Substitutions in an antibody Fv against a molybdopterin synthase sulfur carrier subunit

The target was the molybdopterin synthase sulfur carrier subunit from Snodgrassella.

Target sequence: MITVIYLARFAEELGLTQEQLSPNFTDSDALLAYLRQRGAPFSEVLAAGKVYKIAVNNIIQHGCAALKDGDSIALLPPVTGG

Starting heavy (HC) and light (LC) chains, each numbered sequentially: VH: QVQLVQSGAEVKKPGSSVKVSCKASGYTFTYYFMHWVRQAPGQGLEWMGWIDPFSGYTQYNEKFKGRVTITADKSTSTAYMELSSLRSEDTAVYYCARMDDDGDYWGQGTTVTVSS VL: DIQMTQSPSSLSASVGDRVTITCKASQNIYDELAWYQQKPGKAPKSLISSADTLQSGVPSRFSGSGSGTDFTLTISSLQPEDFATYFCQQDISLPLTFGQGTKVEIK

Predicted complex (target, then binder):
């Protein structure tokens, strides 16, 4: 299982604070594509043109990151630190 | 307009606890992390942890694991930091801060003195 | 933890001097580096984020450069109000960590 954590205003905008998902995603691009396929609000809040950050195991990612079973993926809006 | 106002200075005995408050105004409290940072006299800055006030989710510096608890009260827009089992090396100024990519806002600092 | 090391620890300079402060990270932090200014008795103030992005209201004499592990804060022409302690800080990973500080004194 991987844990996806929605921080700050994302939790309010998306209607949940976190979720567990099957580790069927090879990387963060695949995860984001899956989340966007849910439609609104995910497709709007997490749209590819929007500015936000992804942390894998508390480390901000620069570019696409490989994912593995047990990873924690945090989605951070641009107005939050860390 | 953004303001972070902290509770007043504290003098504590070793082994006791301190709880510092940080009242936020001028913005939507639940939209931003609240960080806690301390500075011992003549020393640098040390990050203690943060809280997401919306969810209550926290992360702590492992140095303080087991001694620090960060909480938030959404109804009063107030964050709290409690440090237990105080030692003389915990003497410091404690700050709350909202740290954004576009800028930051800091509380005025709360001096905590730990002495026997 | 990512260690941030500043140099020098202190310096003295005259009004109008060019001042350079360096910050080294113990591992690659890309551009996730901020610079802060702190005056005695005051909270820190953000000057630069993302290594080179000047914060609103910060004079243009301040600039930042670098990426990876080596970063520089430059004050192109030191002013009397610039005597303070300067800190770098990485925000790529938890725990967030700061440099030990560089005290800038006016001669």
């Amino acid at each position: 299982m991987i844990t996806v954590i929605y921080l700050a205003r994302f939790a309010e905008e998306l209607g949940l604070t976190q979720e567990q998902l099957s580790p069927n995603f090879t990387d963060s691009d695949a995860l984001l594509a899956y989340l966007r396929q849910r439609g609104a609000p995910f497709s709007e809040v997490l749209a590819a043109g929007k500015v936000y950050k992804i942390a894998v195991n508390n480390i901000i990612q620069h570019g696409c990151a490989a994912l593995k079973d047990g990873d924690s993926i945090a989605l951070l809006p641009p107005v939050t630190g860390g | 307009q953004v303001q972070l106002v902290q509770s007043g200075a504290e003098v504590k005995k070793p082994g006791s606890s301190v709880k510092v408050s940080c009242k936020a105004s001028g913005y939507t409290f639940t939209y931003y992390f609240m960080h806690w940072v301390r500075q011992a006299p003549g020393q640098g800055l040390e990050w203690m942890g943060w809280i997401d006030p919306f969810s209550g989710y926290t992360q702590y510096n492992e140095k303080f694991k087991g001694r620090v608890t960060i909480t938030a009260d959404k109804s009063t827009s107030t964050a709290y930091m409690e440090l237990s089992s105080l030692r003389s090396e915990d003497t410091a100024v404690y700050y709350c801060a909202r740290m954004d990519d576009d800028g930051d806002y800091w509380g005025q600092g709360t001096t905590v003195t730990v002495s026997s | 933890d990512i260690q941030m090391t500043q140099s020098p620890s202190s310096l003295s300079a005259s009004v109008g001097d060019r001042v350079t402060i360096t910050c080294k990270a113990s591992q690659n932090i890309y551009d996730e580096l901020a610079w802060y200014q702190q005056k005695p008795g005051k909270a820190p103030k953000s000057l630069i984020s993302s290594a080179d992005t000047l914060q609103s209201g910060v004079p243009s004499r301040f600039s930042g450069s670098g990426s990876g592990t080596d970063f520089t804060l430059t004050i192109s022409s030191l002013q009397p109000e610039d005597f303070a302690t300067y800190f770098c800080q990485q925000d790529i990973s938890l725990p967030l960590t700061f440099g030990q500080g560089t005290k800038v004194e006016i001669k």

All structures and binding outcomes here were computed, and none was measured.

As a variant of the starting design, HC S55T/LC L96H was a stronger predicted binder. In CDR-H2, threonine kept serine's contact with target T17 while adding a methyl group. In CDR-L3, histidine grazed target G81 and G82 in the C-terminal tail, where leucine had made no steady contact. Either change could have outweighed the lost contact between HC F54 and target T17. Both were kept, making this the baseline for comparison.

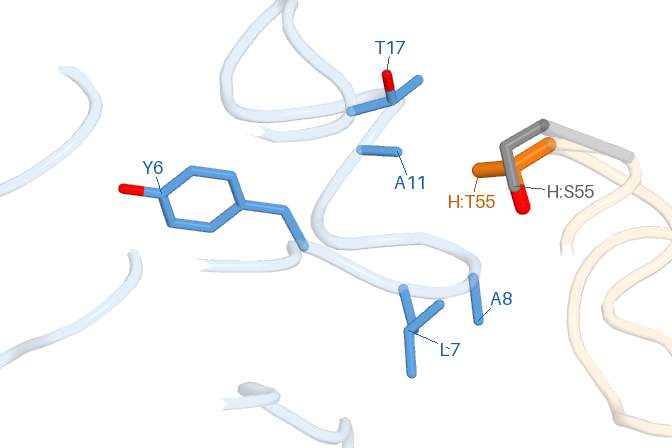
HC S55T is shown near target T17, with the old side chain gray, the new one orange and target residues blue. The close-ups each come from a single predicted structure, whose polar contacts are dashed; the text counts only contacts that most of the models share.

HC F54Y/LC L94F appeared neutral for predicted binding, and the baseline stayed. HC Y54 lay against target A11 and E12 as phenylalanine had. LC F94 kept both the packing and the backbone hydrogen bond with target N58, so both larger side chains seemed to be accommodated without net benefit.

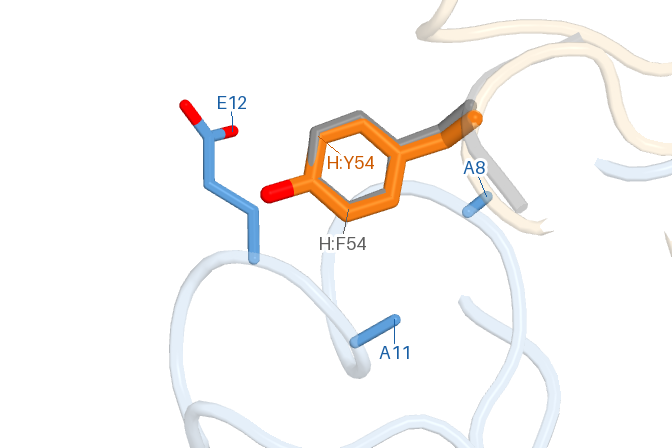
HC F54Y is shown with target A8, A11 and E12.

The binder bearing HC Y32L/HC Q59R/LC Y30H greatly underperformed the baseline in the predictions. HC Y32 had rested on target V79 and LC Y30 on target H62, while HC Q59 had skimmed target N58. No reliable pose emerged. Losing two tyrosine surfaces was a plausible cause, but the added arginine could not be excluded.

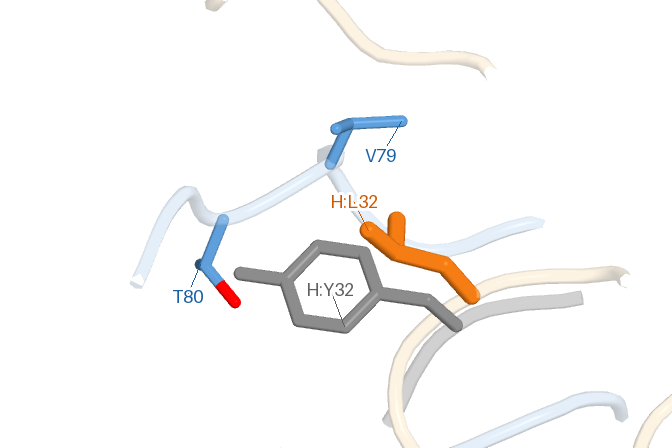
HC Y32L is shown with target V79 and T80.

The HC D52M variant was a far weaker predicted binder and could not be placed with confidence. This CDR-H2 aspartate had packed against target L7 and hydrogen-bonded to the backbone of target A8. Methionine is longer and lacks the carboxylate, so this single substitution suggested that a short polar anchor mattered here.

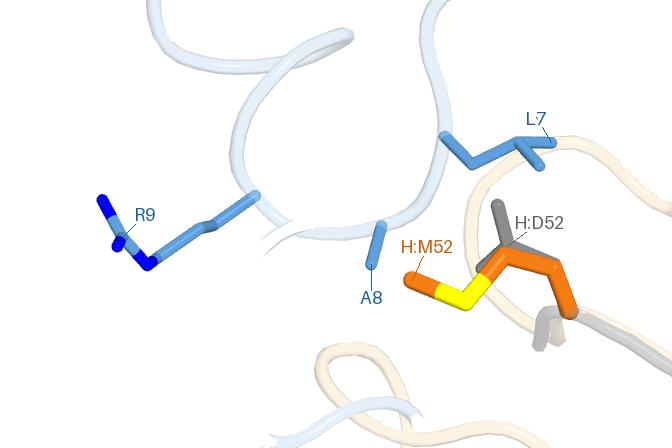
HC D52M is overlaid on the earlier pose beside target L7, A8 and R9.

HC Y57E/HC D100N/LC I92L appeared to compromise predicted binding severely, leaving no dependable pose. HC Y57 had covered target I5 and L7, a hydrophobic patch probably ill suited to glutamate. However, LC I92 had packed and formed a backbone hydrogen bond with target I60, and HC D100 had brushed target V79, so the cause remained open.

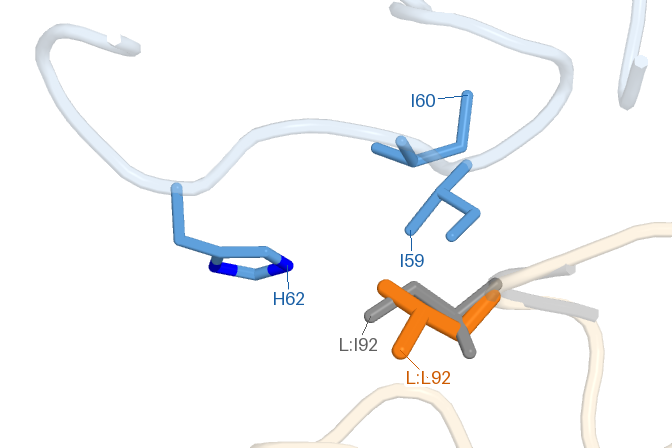
LC I92L is overlaid on the earlier pose beside target I59, I60 and H62.

The binder bearing HC D52G/HC F54W/LC L94A fell far below the baseline in the predictions, and its placement was uncertain. Glycine removed the side chain that bonded to target A8. Tryptophan might also have crowded target A11 and E12, and alanine offered less surface to target N58.

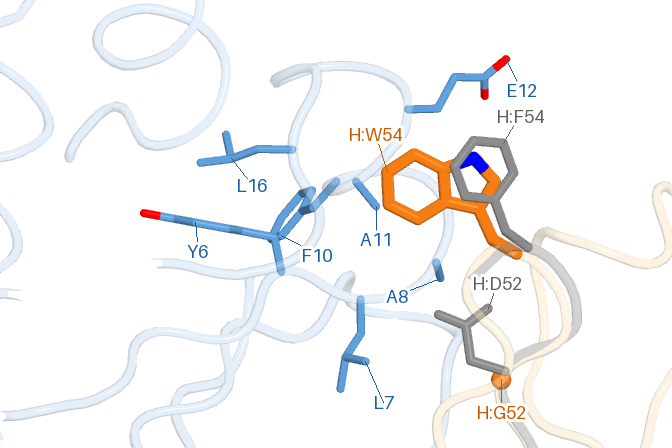
HC F54W and HC D52G are overlaid on the earlier pose near target L7, A8, A11 and E12.

The HC D100P/HC D102G/LC L33F variant was a stronger predicted binder and became the baseline. In CDR-H3, proline gave up a faint contact with target V79, while glycine extended a light touch on target V79 to T80 and G81. LC position 33 made no steady target contact before or after. Removing two negative charges or reshaping the loop may have suited the target's tail, but such slight contacts did not explain the gain.

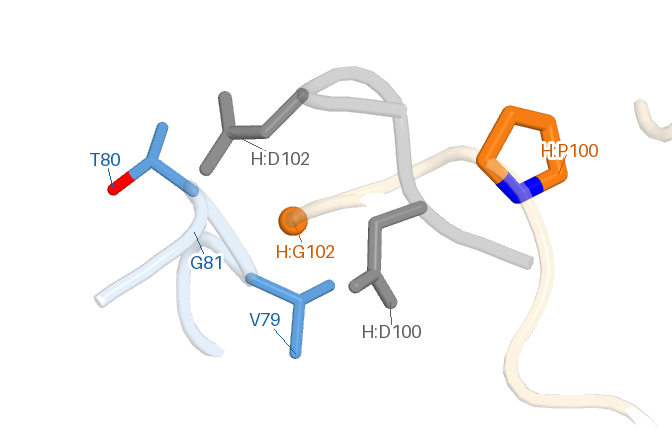
HC D102G and HC D100P are shown with target V79, T80 and G81.

HC Y31E/HC T55F/LC S93L appeared to weaken predicted binding sharply and gave no trustworthy complex. The original residues had lain against target R9, T17 and I59, respectively. Glutamate near arginine might have looked attractive, but the lost aromatic ring or the added bulk at the other two sites may have mattered more.

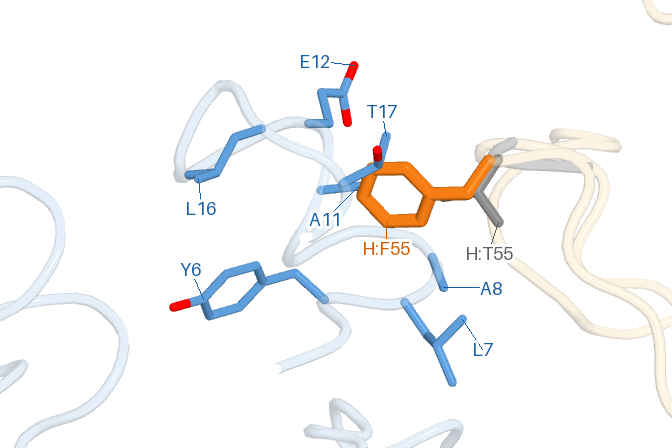
HC T55F is overlaid on the earlier pose near target A11, L16 and T17.

The binder bearing HC D52P/HC D101R greatly underperformed the baseline in the predictions, with no settled pose. Proline could not supply aspartate's hydrogen bond to target A8. HC D101 had formed a salt bridge with target K53, which arginine would be expected to repel. Either change could have sufficed.

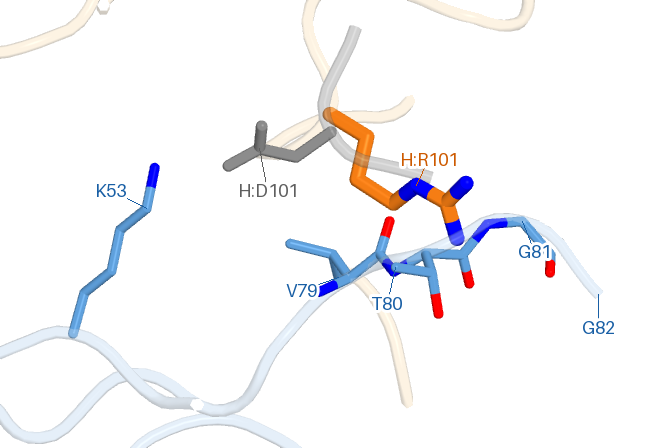
HC D101R is overlaid on the earlier pose with target K53 and V79 through G82.

The HC T30V/HC Y57R variant was a far weaker predicted binder and could not be positioned reliably. HC T30 had only grazed target A8, whereas HC Y57 had covered target I5 and L7. A charge on that hydrophobic patch was again the likelier problem, though it was not tested alone.

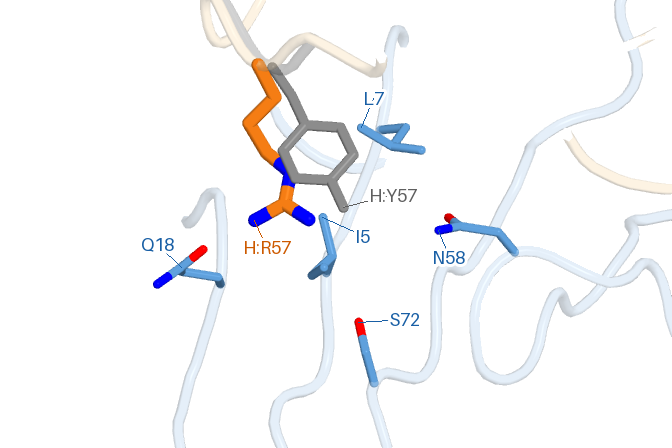
HC Y57R is overlaid on the earlier pose beside target I5 and L7.

LC P95L appeared to boost predicted binding greatly and joined the baseline. The CDR-L3 proline had made no steady contact, and leucine merely brushed target N58. Elsewhere, HC Y32 gained packing with target T80, HC D101 a backbone hydrogen bond with target G81, and LC L94 packing with target A55. Packing was lost between HC D52 and target A8 and between LC S93 and target I59, as was the salt bridge from LC E32 to target K53. Releasing proline's backbone constraint perhaps let the whole interface settle differently.

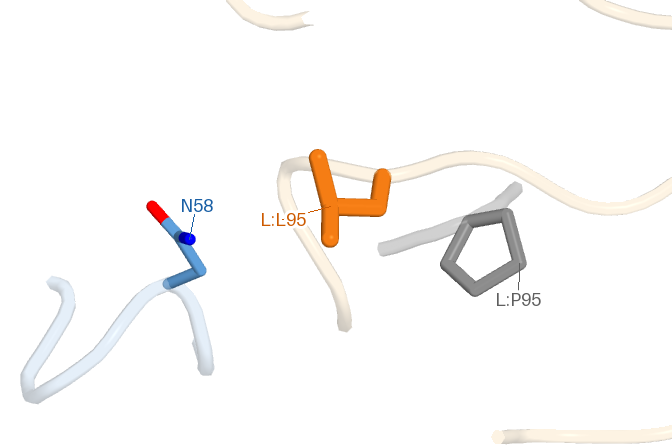
LC P95L is shown with target N58.

The binder bearing HC D101P/LC L94N fell far short of the baseline in the predictions and lacked a credible pose. Proline removed the charge that paired with target K53 and may have disturbed the backbone bond to target G81. Polar asparagine was probably a poor replacement for leucine against target A55, N58 and G82.

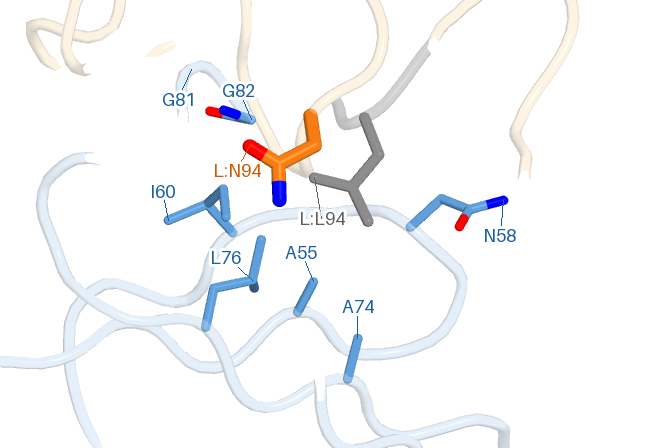
LC L94N is overlaid on the earlier pose near target A55, N58 and G82.

The LC S93Y/LC L94M variant was a far weaker predicted binder. Tyrosine reached target I60 and L76, where serine had only skimmed target N58 and I59. Methionine kept packing against target A55 and N58 but lost target G82 and the backbone bond to N58. HC F33 also lost target T80, and the salt bridge to target K53 passed from HC D101 to LC E32. The new packing seemingly came at the expense of better contacts.

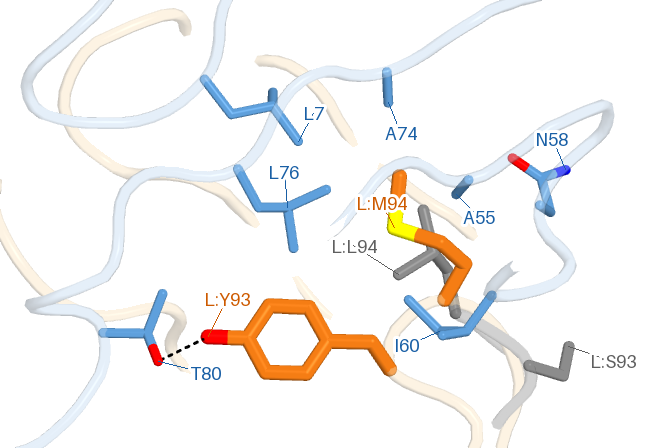
LC L94M and LC S93Y are shown with target A55, N58, I60 and L76.

HC T55I/HC Y57W/LC L94K appeared to compromise predicted binding severely, leaving the pose unresolved. Isoleucine removed a hydroxyl beside target T17, tryptophan enlarged the ring over target I5 and L7, and lysine put a charge where leucine had met target A55, N58 and G82. Burying that charge may have been costly, but no single cause was isolated.

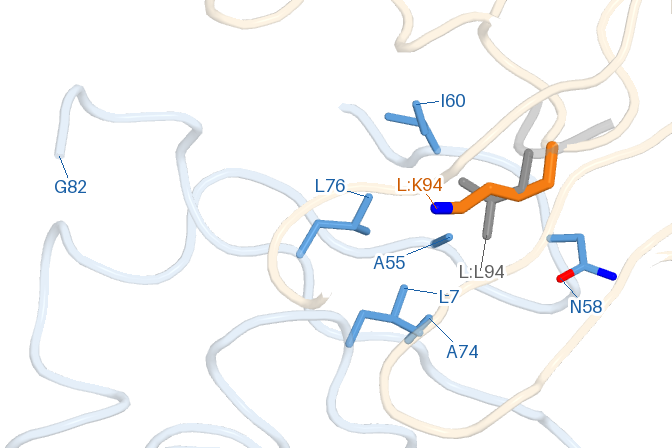
LC L94K is shown with target A55, N58 and G82.

The binder bearing HC T55E/HC Y57F underperformed the baseline in the predictions. Glutamate still met target T17, and phenylalanine still covered target I5 and L7, so the local contacts did not explain the decline. HC F33 lost target L76 and HC D101 its bond to target G81, perhaps outweighing new contacts from HC Y31 to target E12 and HC F54 to target T17.

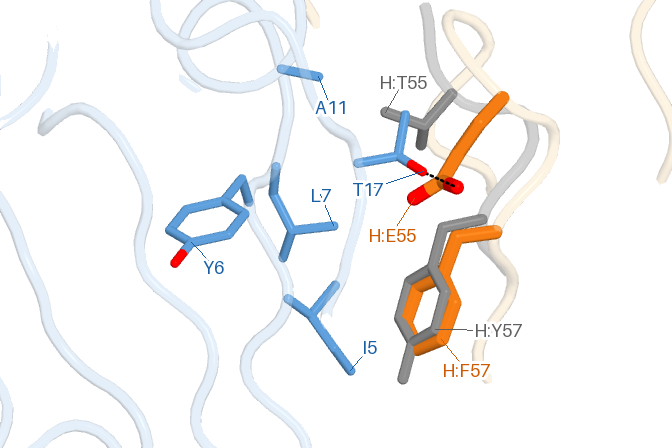
HC T55E and HC Y57F are shown with target I5, L7 and T17.

The HC Y31K/LC Y30S variant was a weaker predicted binder. Lysine left tyrosine's place against target R9, possibly through charge repulsion, and only grazed target G82. Serine retained the contact with target H62. HC Y32 and HC F33 both lost target T80, suggesting that the disturbance spread along CDR-H1.

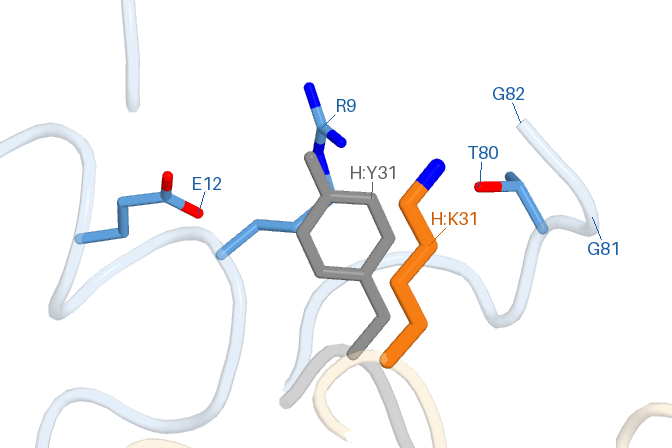
HC Y31K is shown with target R9, T80 and G82.

HC F33L appeared to compromise predicted binding. Phenylalanine had spanned target L7, L76, T80 and G82, with a backbone hydrogen bond to T80, whereas leucine held no steady contact. HC D101 lost its bonds to target K53 and G81, despite some new contacts elsewhere. Hydrophobicity alone seemed insufficient without the broad ring.

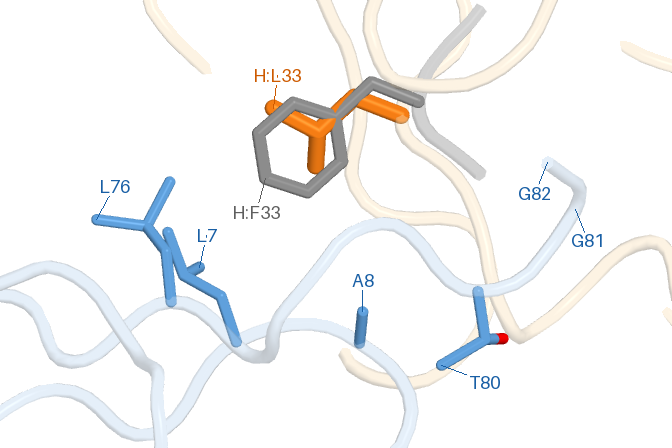
HC F33L is shown with target L7, L76, T80 and G82.

The binder bearing LC S93Q underperformed the baseline in the predictions. Glutamine brushed target N58 and I59 just as serine had, and LC E32 regained its salt bridge with target K53. These contacts did not account for the decline.

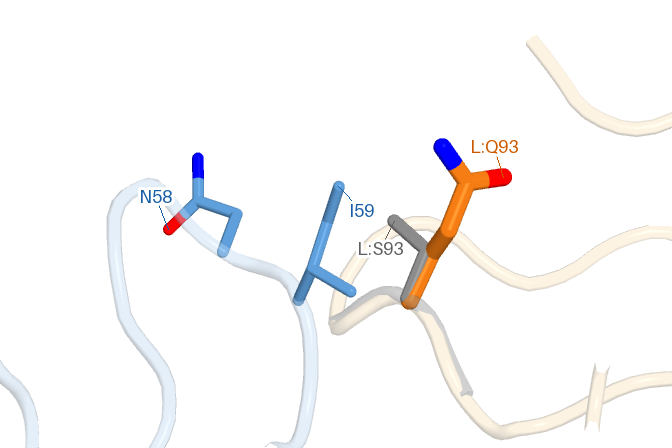
LC S93Q is shown with target N58 and I59.

The best design carried HC S55T/HC D100P/HC D102G/LC L33F/LC P95L/LC L96H. It was predicted to bind far better than the start, with a confidently modelled interface.

Final sequences: VH: QVQLVQSGAEVKKPGSSVKVSCKASGYTFTYYFMHWVRQAPGQGLEWMGWIDPFTGYTQYNEKFKGRVTITADKSTSTAYMELSSLRSEDTAVYYCARMPDGGDYWGQGTTVTVSS VL: DIQMTQSPSSLSASVGDRVTITCKASQNIYDEFAWYQQKPGKAPKSLISSADTLQSGVPSRFSGSGSGTDFTLTISSLQPEDFATYFCQQDISLLHTFGQGTKVEIK

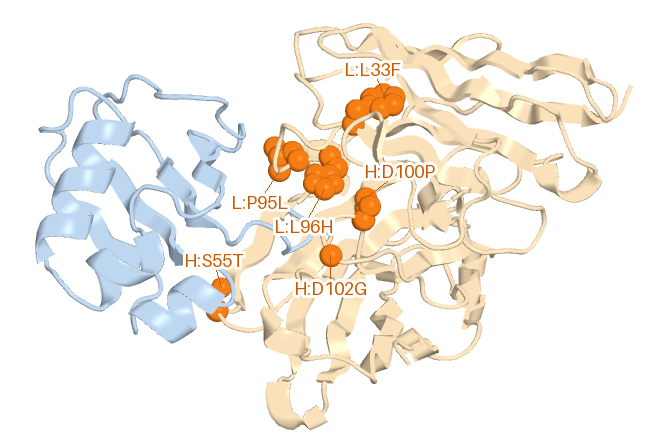
The final complex is shown with the target pale blue, the binder pale orange and the substituted side chains as orange spheres.

Against this target, the predictions favored a binder that covered the hydrophobic strand residues and held the C-terminal tail. Single substitutions supported an aromatic ring at HC 33, across target L7, L76 and the tail, and aspartate at HC 52 for the backbone of target A8. They also favored a small serine at LC 93 and leucine over proline at LC 95.

Combined substitutions pointed less firmly to aspartate at HC 101 for target K53, tyrosines at HC 31, 32 and 57, an aromatic at HC 54, and a sizeable hydrophobic residue at LC 94 that preserved the backbone bond to target N58. LC I92 against target I60, and LC Y30 and E32 against target H62, rounded out the interface. The predictions disfavored variants with a charge at HC 31, HC 57 or LC 94, extra bulk at LC 93, or new contacts gained by loosening the hold on the tail.